# Changes at the interface of a minibinder with phosphopantetheine adenylyltransferase

The surface covered by the binder ran from a largely hydrophobic helix face, past a loop with exposed backbone, to a pocket bordered by serines and arginines. It belonged to phosphopantetheine adenylyltransferase from Limosilactobacillus reuteri subsp. reuteri. Every structure and binding outcome described here was computed, not measured.

Target sequence: MKVAVFPGSFDPLTLGHLDLIKRGSALFDQLAVAVMTNESKNPLFTVEERVAQIKEAVSGLDNVSVITTEGLTVDLMNRIGADYLMRGLRNTTDFQYERDIAAMNNFLDDQCETVFFLAKPEYQHLSSSLLKEVTSAGGDISAYLPANINEALKKRLMEREMLRVKKDNEKAR

Starting 66-residue binder: MSVAERYLKLIEKIEKMSGAEKREAQKAVMRSLLADAQSGKVSKEDNRILGKILQNLHQDIFDDWF

Computed backbone of the complex, before any changes:
Amino acid sequence: MKVAVFPGSFDPLTLGHLDLIKRGSALFDQLAVAVMTNESKNPLFTVEERVAQIKEAVSGLDNVSVITTEGLTVDLMNRIGADYLMRGLRNTTDFQYERDIAAMNNFLDDQCETVFFLAKPEYQHLSSSLLKEVTSAGGDISAYLPANINEALKKRLMEREMLRVKKDNEKAR
Amino acid sequence: MSVAERYLKLIEKIEKMSGAEKREAQKAVMRSLLADAQSGKVSKEDNRILGKILQNLHQDIFDDWF
């Protein structure tokens, strides 16, 4: 049985991530999408929100599960019986660092096999920081996100705008 | 001072940096850390510390990209 883990922040989950998950679900017998709990200082969505969003986006894939992780990836893999670590590569810069992480993980646990999927060309320029920057400038990123996450993003942006307006009104007093 | 202790102190210094300087320092640590871990001069327990440092640096860098 081939069991793989796909770790990431997924803040937000993109169509680039979903493409990799679909391809991984076809290659492996089981795929665990592992949401990292130790993320950047300013997440767009909470860990719980991201887990729910991903579960909905992958609900048609019966061999895909969604879990959380906070420790070493190799420890998670041992805990769930996964021998494969799935990662995406967007460009040659990604490969340079992903190779080093893969080497370290294999050094820590020689049963850890890292498998790379090349990102489709239309997703190679995506990053969480770019998407957050475009969104904060009023840009539209809906073409890169699953439908449910577009709805969640719209709601989150409205909440942040309402908080900003409230804060500005309090300062004007 | 052990290899793991030296890297932990480097991470503390890097956390006080910002912008491109921080990013370049993080990349430099990632390059040297793997070589030191594989040197055969670091205990199993300390290699797990080095592994966690490398994983955290990688996550921080790649959260900007994916």
């Amino acid at each position: 049985m081939k069991v793989a883990v796909f770790p990431g922040s997924f803040d937000p989950l993109t169509l680039g991530h979903l493409d990799l998950i679909k391809r991984g679900s076809a290659l492996f017998d089981q795929l665990a999408v592992a949401v990292m709990t130790n993320e950047s200082k300013n997440p767009l969505f909470t860990v719980e929100e991201r887990v729910a969003q991903i579960k909905e986006a992958v609900s048609g894939l019966d061999n895909v599960s969604v879990i959380t992780t906070e420790g070493l990836t190799v420890d998670l893999m041992n805990r769930i019986g996964a021998d494969y670590l799935m990662r995406g590569l967007r460009n040659t810069t990604d490969f340079q660092y992903e190779r080093d992480i893969a080497a370290m993980n294999n050094f820590l646990d020689d049963q850890c096999e890292t498998v790379f999927f090349l990102a489709k060309p239309e997703y190679q320029h995506l990053s969480s920081s770019l998407l957050k920057e475009v969104t904060s400038a009023g840009g539209d990123i809906s073409a890169y996100l699953p439908a449910n996450i577009n709805e969640a993003l719209k709601k989150r942006l409205m909440e942040r705008e309402m908080l900003r307006v409230k804060k500005d009104n309090e300062k004007a007093r | 001072m052990s290899v793991a202790e030296r890297y932990l102190k480097l991470i503390e210094k890097i956390e006080k940096m910002s912008g491109a300087e921080k990013r370049e320092a993080q990349k430099a640590v990632m390059r040297s850390l793997l070589a030191d871990a594989q040197s055969g001069k670091v205990s199993k327990e300390d290699n797990r510390i080095l592994g966690k440092i490398l994983q955290n640096l990688h996550q921080d860098i790649f959260d900007d990209w994916f």

At the start, the binder's second and third helices lay against the target helix bearing Y97, I101, M104 and F107. The third also reached target G71 to D75, and the binder's tail, F62 to F66, extended into the pocket.

## Trial 1: L50Q + L54E + H58A

With L50Q + L54E + H58A in place, the target was predicted to be engaged far worse than by the starting design, which was retained. On helix 3, L54 had rested against target I101 and M104, whereas E54 reached only M104. Alanine at 58 gave up the histidine's contact with target Y97 and hydrogen bond to E98, while position 50 stayed peripheral. The pose shifted, plausibly because a hydrophobic patch was offered a charge and deprived of a ring.

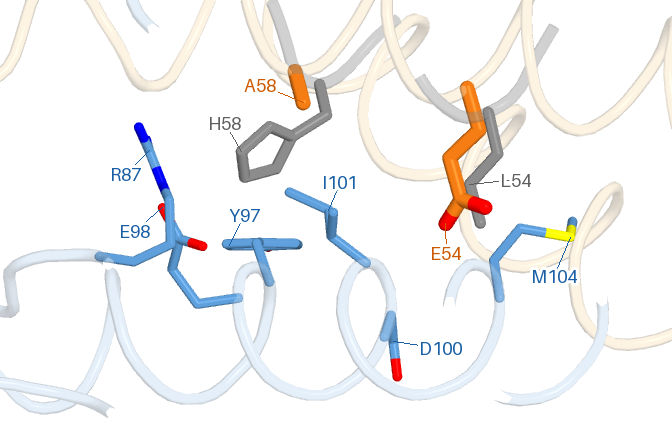
H58A and L54E beside target Y97, E98, I101 and M104, with old side chains gray, new ones orange and target residues blue. Each close-up shows one of several predicted models, with close polar atoms joined by dashes; the description keeps to bonds found in a majority of the models.

## Trial 2: L50M + D64Y

According to the prediction, the L50M + D64Y variant bound worse than the starting design. M50, like leucine, only grazed target M104. In the tail, D64's backbone had hydrogen-bonded to target S127 and S129, but Y64 merely brushed S129. Binder D63 and W65 also lost contacts, suggesting that the bulky ring unsettled the tail.

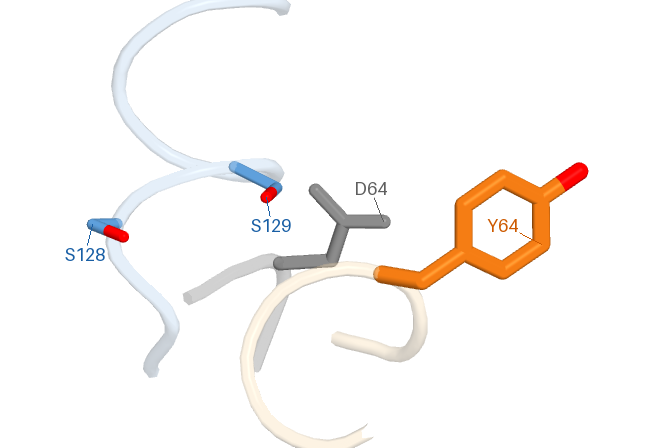
D64Y near target S128 and S129.

## Trial 3: Q55H + D63Y

Tried Q55H + D63Y; modelled binding dropped below that of the start. On helix 3, Q55 had hydrogen-bonded to the backbone of target G71 and T73 and to the T73 side chain. Histidine kept only the G71 bond. Y63 traded the aspartate's bonds with target S9 and S128 for bonds with D11 and E39, which apparently did not cover the losses.

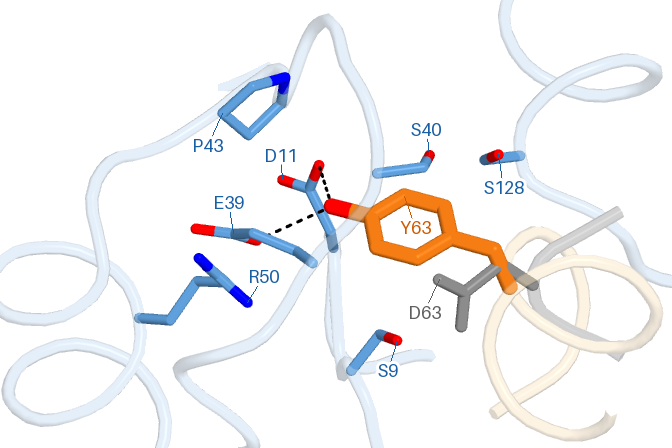
D63Y among target S9, D11, E39 and S128.

## Trial 4: L34F + L50I

With L34F + L50I in place, predicted engagement was worse than for the starting design. L34 on helix 2 had nestled against target D100, A103 and M104, but phenylalanine kept only D100, perhaps fitting the spot poorly. Binder Q38 also left target F107. Position 50 remained at the fringe of target M104.

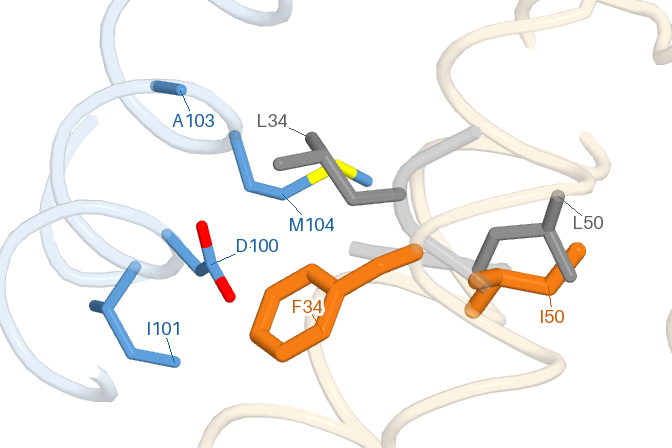
L34F and L50I near target D100, A103 and M104.

## Trial 5: L54Y + W65A

The L54Y + W65A variant was predicted to bind better than the start and became the best design so far. Y54 preserved the leucine's contacts with target I101 and M104 and extended to D100. W65 had leaned on target R90, T93 and D94; alanine kept R90 and formed a backbone hydrogen bond to target H17. Broader coverage of the helix, a less crowded tail, or both may have helped.

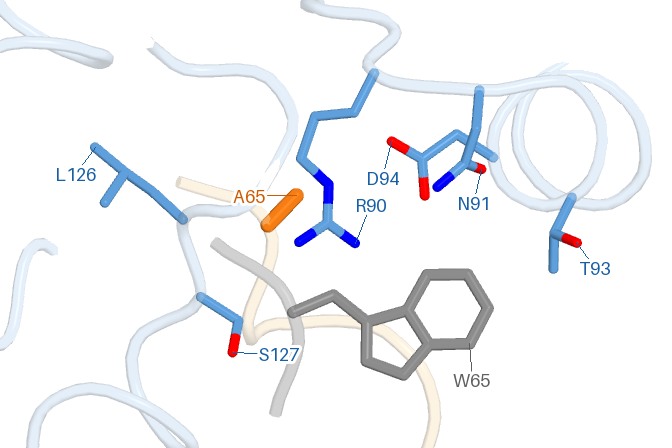
W65A beside target R90, T93 and D94.

## Trial 6: Q55E + F66Y

Tried Q55E + F66Y; computed binding fell relative to the best design so far. E55 kept the bonds to target T73 but lost the one to G71, consistent with a carboxylate's inability to donate a hydrogen bond. Y66 stayed in the pocket but lost the phenylalanine's contact with target Y123 and its backbone bonds to T14 and L126, pairing with target G88 instead.

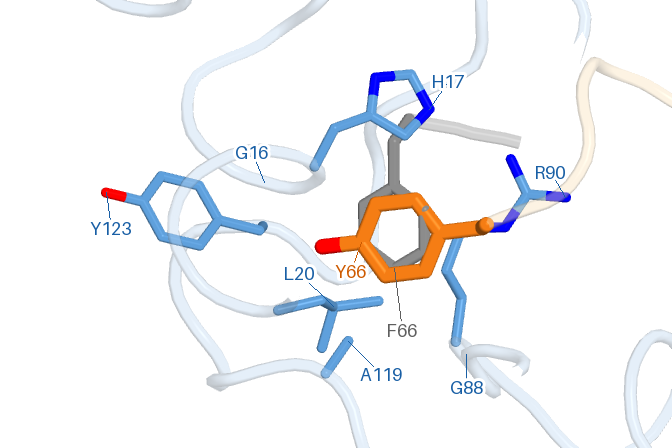
F66Y among target H17, L20, G88 and Y123, with the old binder laid onto the new pose.

## Trial 7: Q55Y + D64S

With Q55Y + D64S in place, the model engaged the target far worse than the best design so far did. Y55 reached target I101 and N105 but gave up the G71 bond. S64 lost the aspartate's bonds to target S128 and S129, and binder F66 lost its backbone pairing with target L126. The added packing seemed a poor exchange for these polar links.

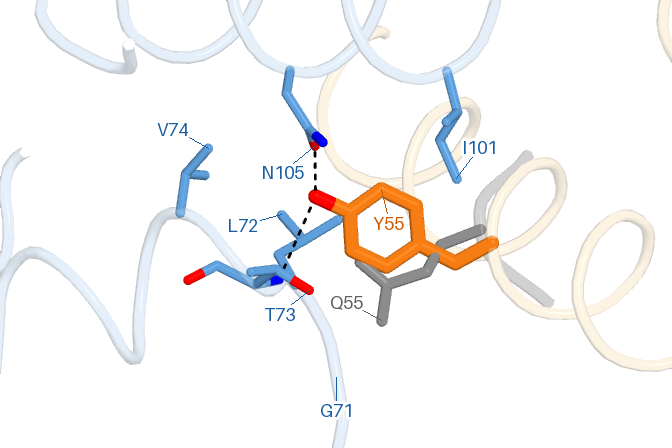
Q55Y near target G71, T73, I101 and N105.

## Trial 8: Q38I + H58N

According to the prediction, Q38I + H58N bound far worse than the best design so far. On helix 2, I38 settled against target F107, which glutamine had only skimmed, while binder A37 lost that contact. N58 kept target I101 but no longer covered Y97. Removing the ring was a plausible cost, though it was not tested alone.

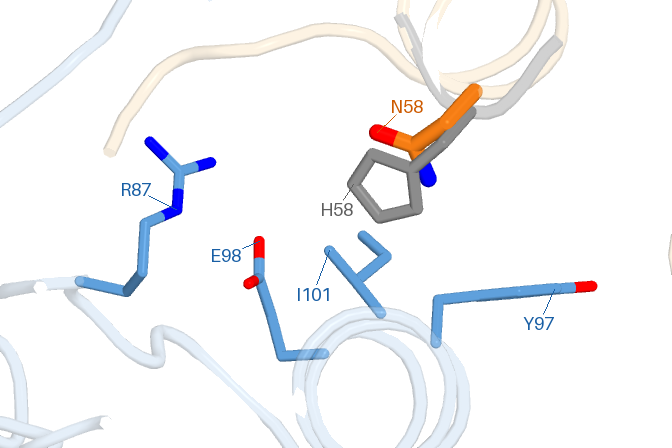
H58N beside target Y97, E98 and I101.

## Trial 9: L33A + A37V

Tried L33A + A37V; modelled binding rose, and both changes were carried forward. On helix 2, L33 had made no lasting target contact, and alanine only grazed M104. V37 met target M104 and F107 just as alanine had. Valine may have filled that hydrophobic spot more fully, but the contacts did not clearly explain the gain.

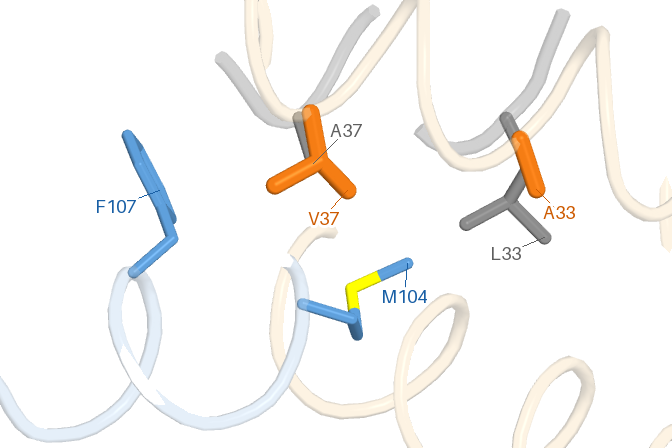
A37V and L33A near target M104 and F107.

## Trial 10: Q38M + A65I

With Q38M + A65I in place, the target was predicted to be engaged about as well as by the best design so far, so neither change was kept. M38 turned a glancing contact with target A103 into packing against A103 and F107. I65 added target G88, D94 and E98, while binder F66 lost G88. Touching more of the target brought no evident benefit.

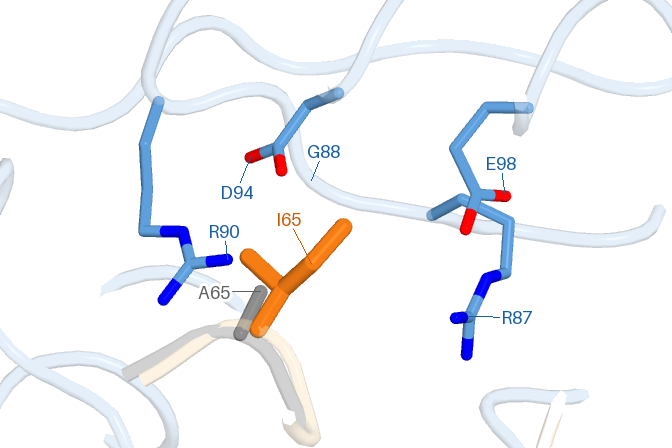
A65I among target G88, R90, D94 and E98.

## Trial 11: M30Q + A65K

The M30Q + A65K variant was predicted to bind much like the best design so far and was not adopted. Position 30 on helix 2 lost only a faint contact with target Y97. K65 gained a salt bridge to target E98 and a bond to the G88 backbone, but lay near the positive target R87. Attraction and repulsion may have cancelled.

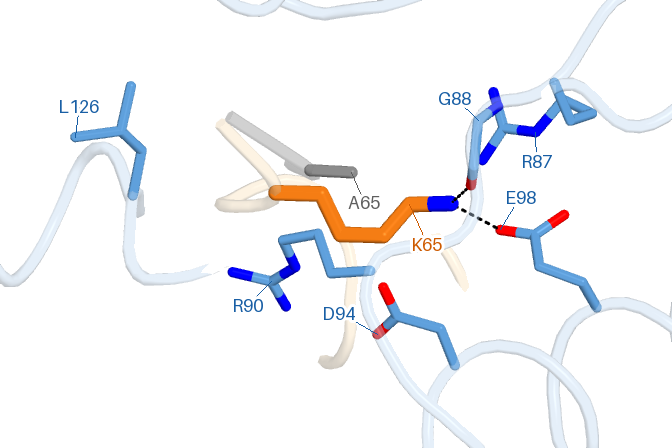
A65K near target R87, G88 and E98.

## Trial 12: Q55I + D63I

Tried Q55I + D63I; computed binding fell far below the best design so far. I55 lay against target I101 and M104, its side chain unable to hydrogen-bond to G71 or T73. D63 had bonded to the backbone of target S129, whereas I63 found no stable partner. The pose shifted and binder L34 and Y54 lost some packing, suggesting that the polar links had helped align the binder.

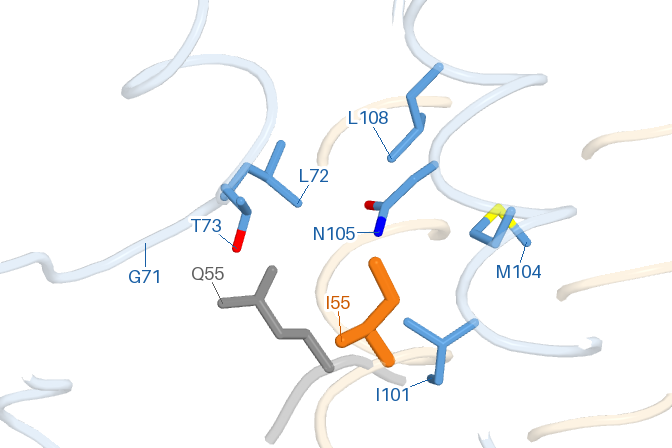
Q55I among target G71, T73, I101 and M104.

## Trial 13: Q38A + L50I + H58F

With Q38A + L50I + H58F in place, predicted engagement improved, giving a new best design so far. A38 sat against target F107, where glutamine had only brushed A103, and binder L34 gained both residues. I50 had no lasting target contact. F58 covered target Y97 and I101 as histidine had, but with a more hydrophobic ring. That ring or a closer approach of helix 2 could explain the gain. Binder D64 also formed a salt bridge with target R87.

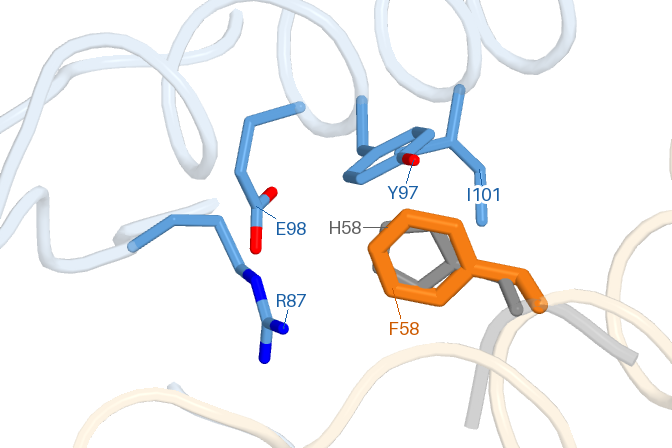
H58F beside target Y97, E98 and I101.

## Trial 14: N47L + D63G

According to the prediction, N47L + D63G bound about as well as the best design so far, which was retained. On helix 3, N47 had scarcely reached target L108, while leucine pressed against F107 and L108. G63 gave up the aspartate's bonds to target R90, S127, S128 and S129, although binder D64 picked up S128 and S129. That handover or the new hydrophobic contact may have offset the loss.

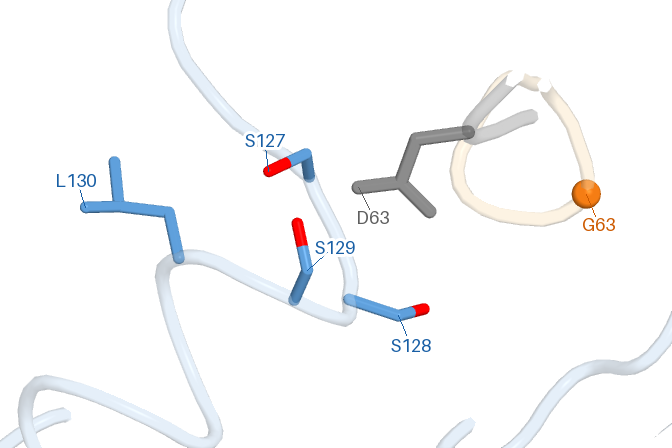
D63G beside target S127, S128 and S129.

## Trial 15: Q55L + F62I + D64E

Tried Q55L + F62I + D64E; modelled binding dropped against the best design so far. L55 lost the hydrogen bonds to target G71 and T73, I62 lost the phenylalanine's packing against target Y97, and E64 lost the salt bridge to target R87 despite keeping the charge. Each was left with only glancing contacts, so any could have contributed.

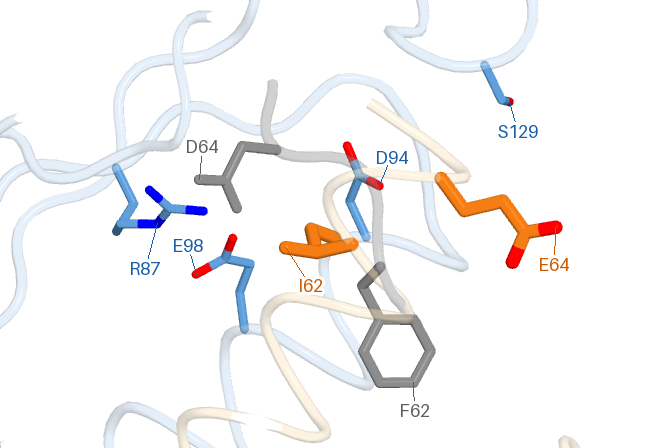
D64E and F62I near target R87, D94 and S129, with the old binder laid onto the new pose.

## Trial 16: G51L + F58Y

With G51L + F58Y in place, predicted engagement was far worse than for the best design so far. G51 on helix 3 had lightly touched target L72, M104 and L108; leucine pressed against these and N105. Y58 kept the ring contacts and added a hydrogen bond to target E98. However, binder L34 and A38 lost target F107. Leucine may have wedged the helices away, or the new hydroxyl may have been costly to bury.

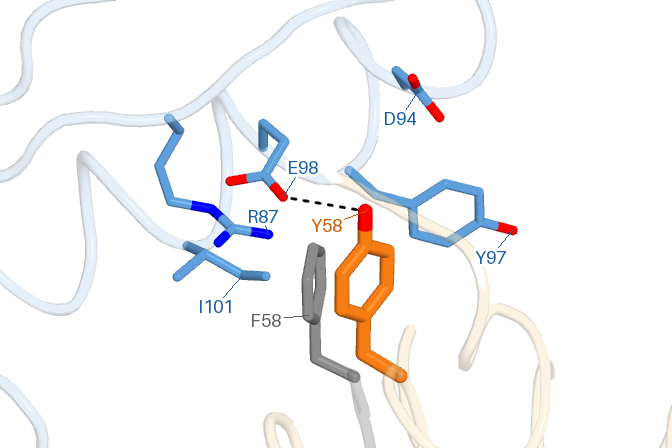
F58Y near target Y97, E98 and I101.

## Trial 17: L34I + Y54L

The L34I + Y54L variant was predicted to bind far worse than the best design so far. I34 kept target D100 but lost A103, M104 and F107, while L54 kept target M104 but lost D100 and I101. Both replacements were hydrophobic, so shape and reach probably mattered as well.

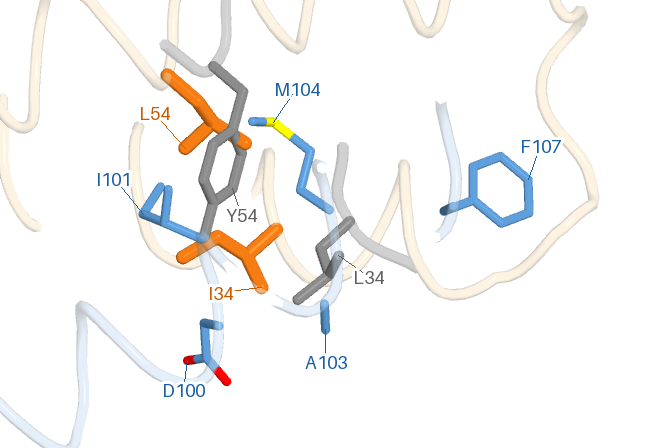
L34I and Y54L beside target D100, I101, A103, M104 and F107.

## The final design

The best design overall came from trial 13 and carried L33A + A37V + Q38A + L50I + L54Y + H58F + W65A. It was predicted to bind far better than the start, with a confidently modelled interface.

Final sequence: MSVAERYLKLIEKIEKMSGAEKREAQKAVMRSALADVASGKVSKEDNRIIGKIYQNLFQDIFDDAF

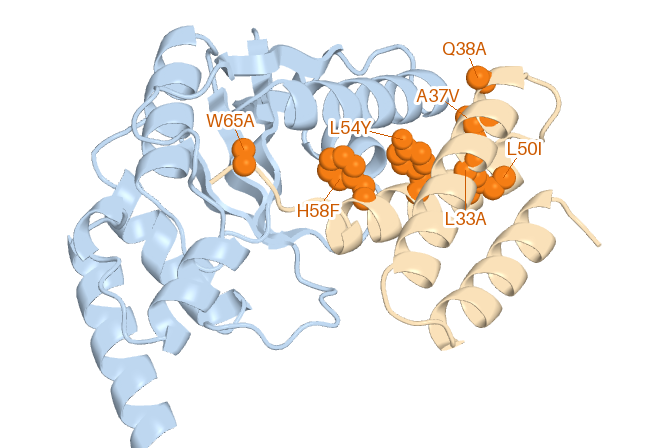
The whole final complex, with the target pale blue, the binder pale orange and side chains that differ from the start as orange spheres.

## What this target wants from a binder

Because changes were always made in groups, preferences at single positions remain inferences. Over the target helix from Y97 to F107, the predictions favored closely fitted, mostly hydrophobic binder side chains: leucine at 34, valine at 37, alanine at 38, tyrosine at 54 and phenylalanine at 58 and 62. Beside target G71 and T73, they favored glutamine at binder 55, whose amide both donates and accepts hydrogen bonds. Every variant that replaced it fared worse.

In the binder's tail, the predictions favored phenylalanine at 66 for the pocket and aspartate at 64 for its polar rim. Position 65 tolerated alanine, isoleucine or lysine, and 63 tolerated glycine alongside N47L.

The binder changes to avoid, by these predictions, were bulk at 51, 63 or 64, a charged or shorter side chain at 54, loss of the ring at 58, an added hydroxyl at 58 or 66, and reshaping of the leucine at 34. New contacts seldom improved predicted binding when they came at the expense of the helix packing or the hydrogen bonds of binder Q55.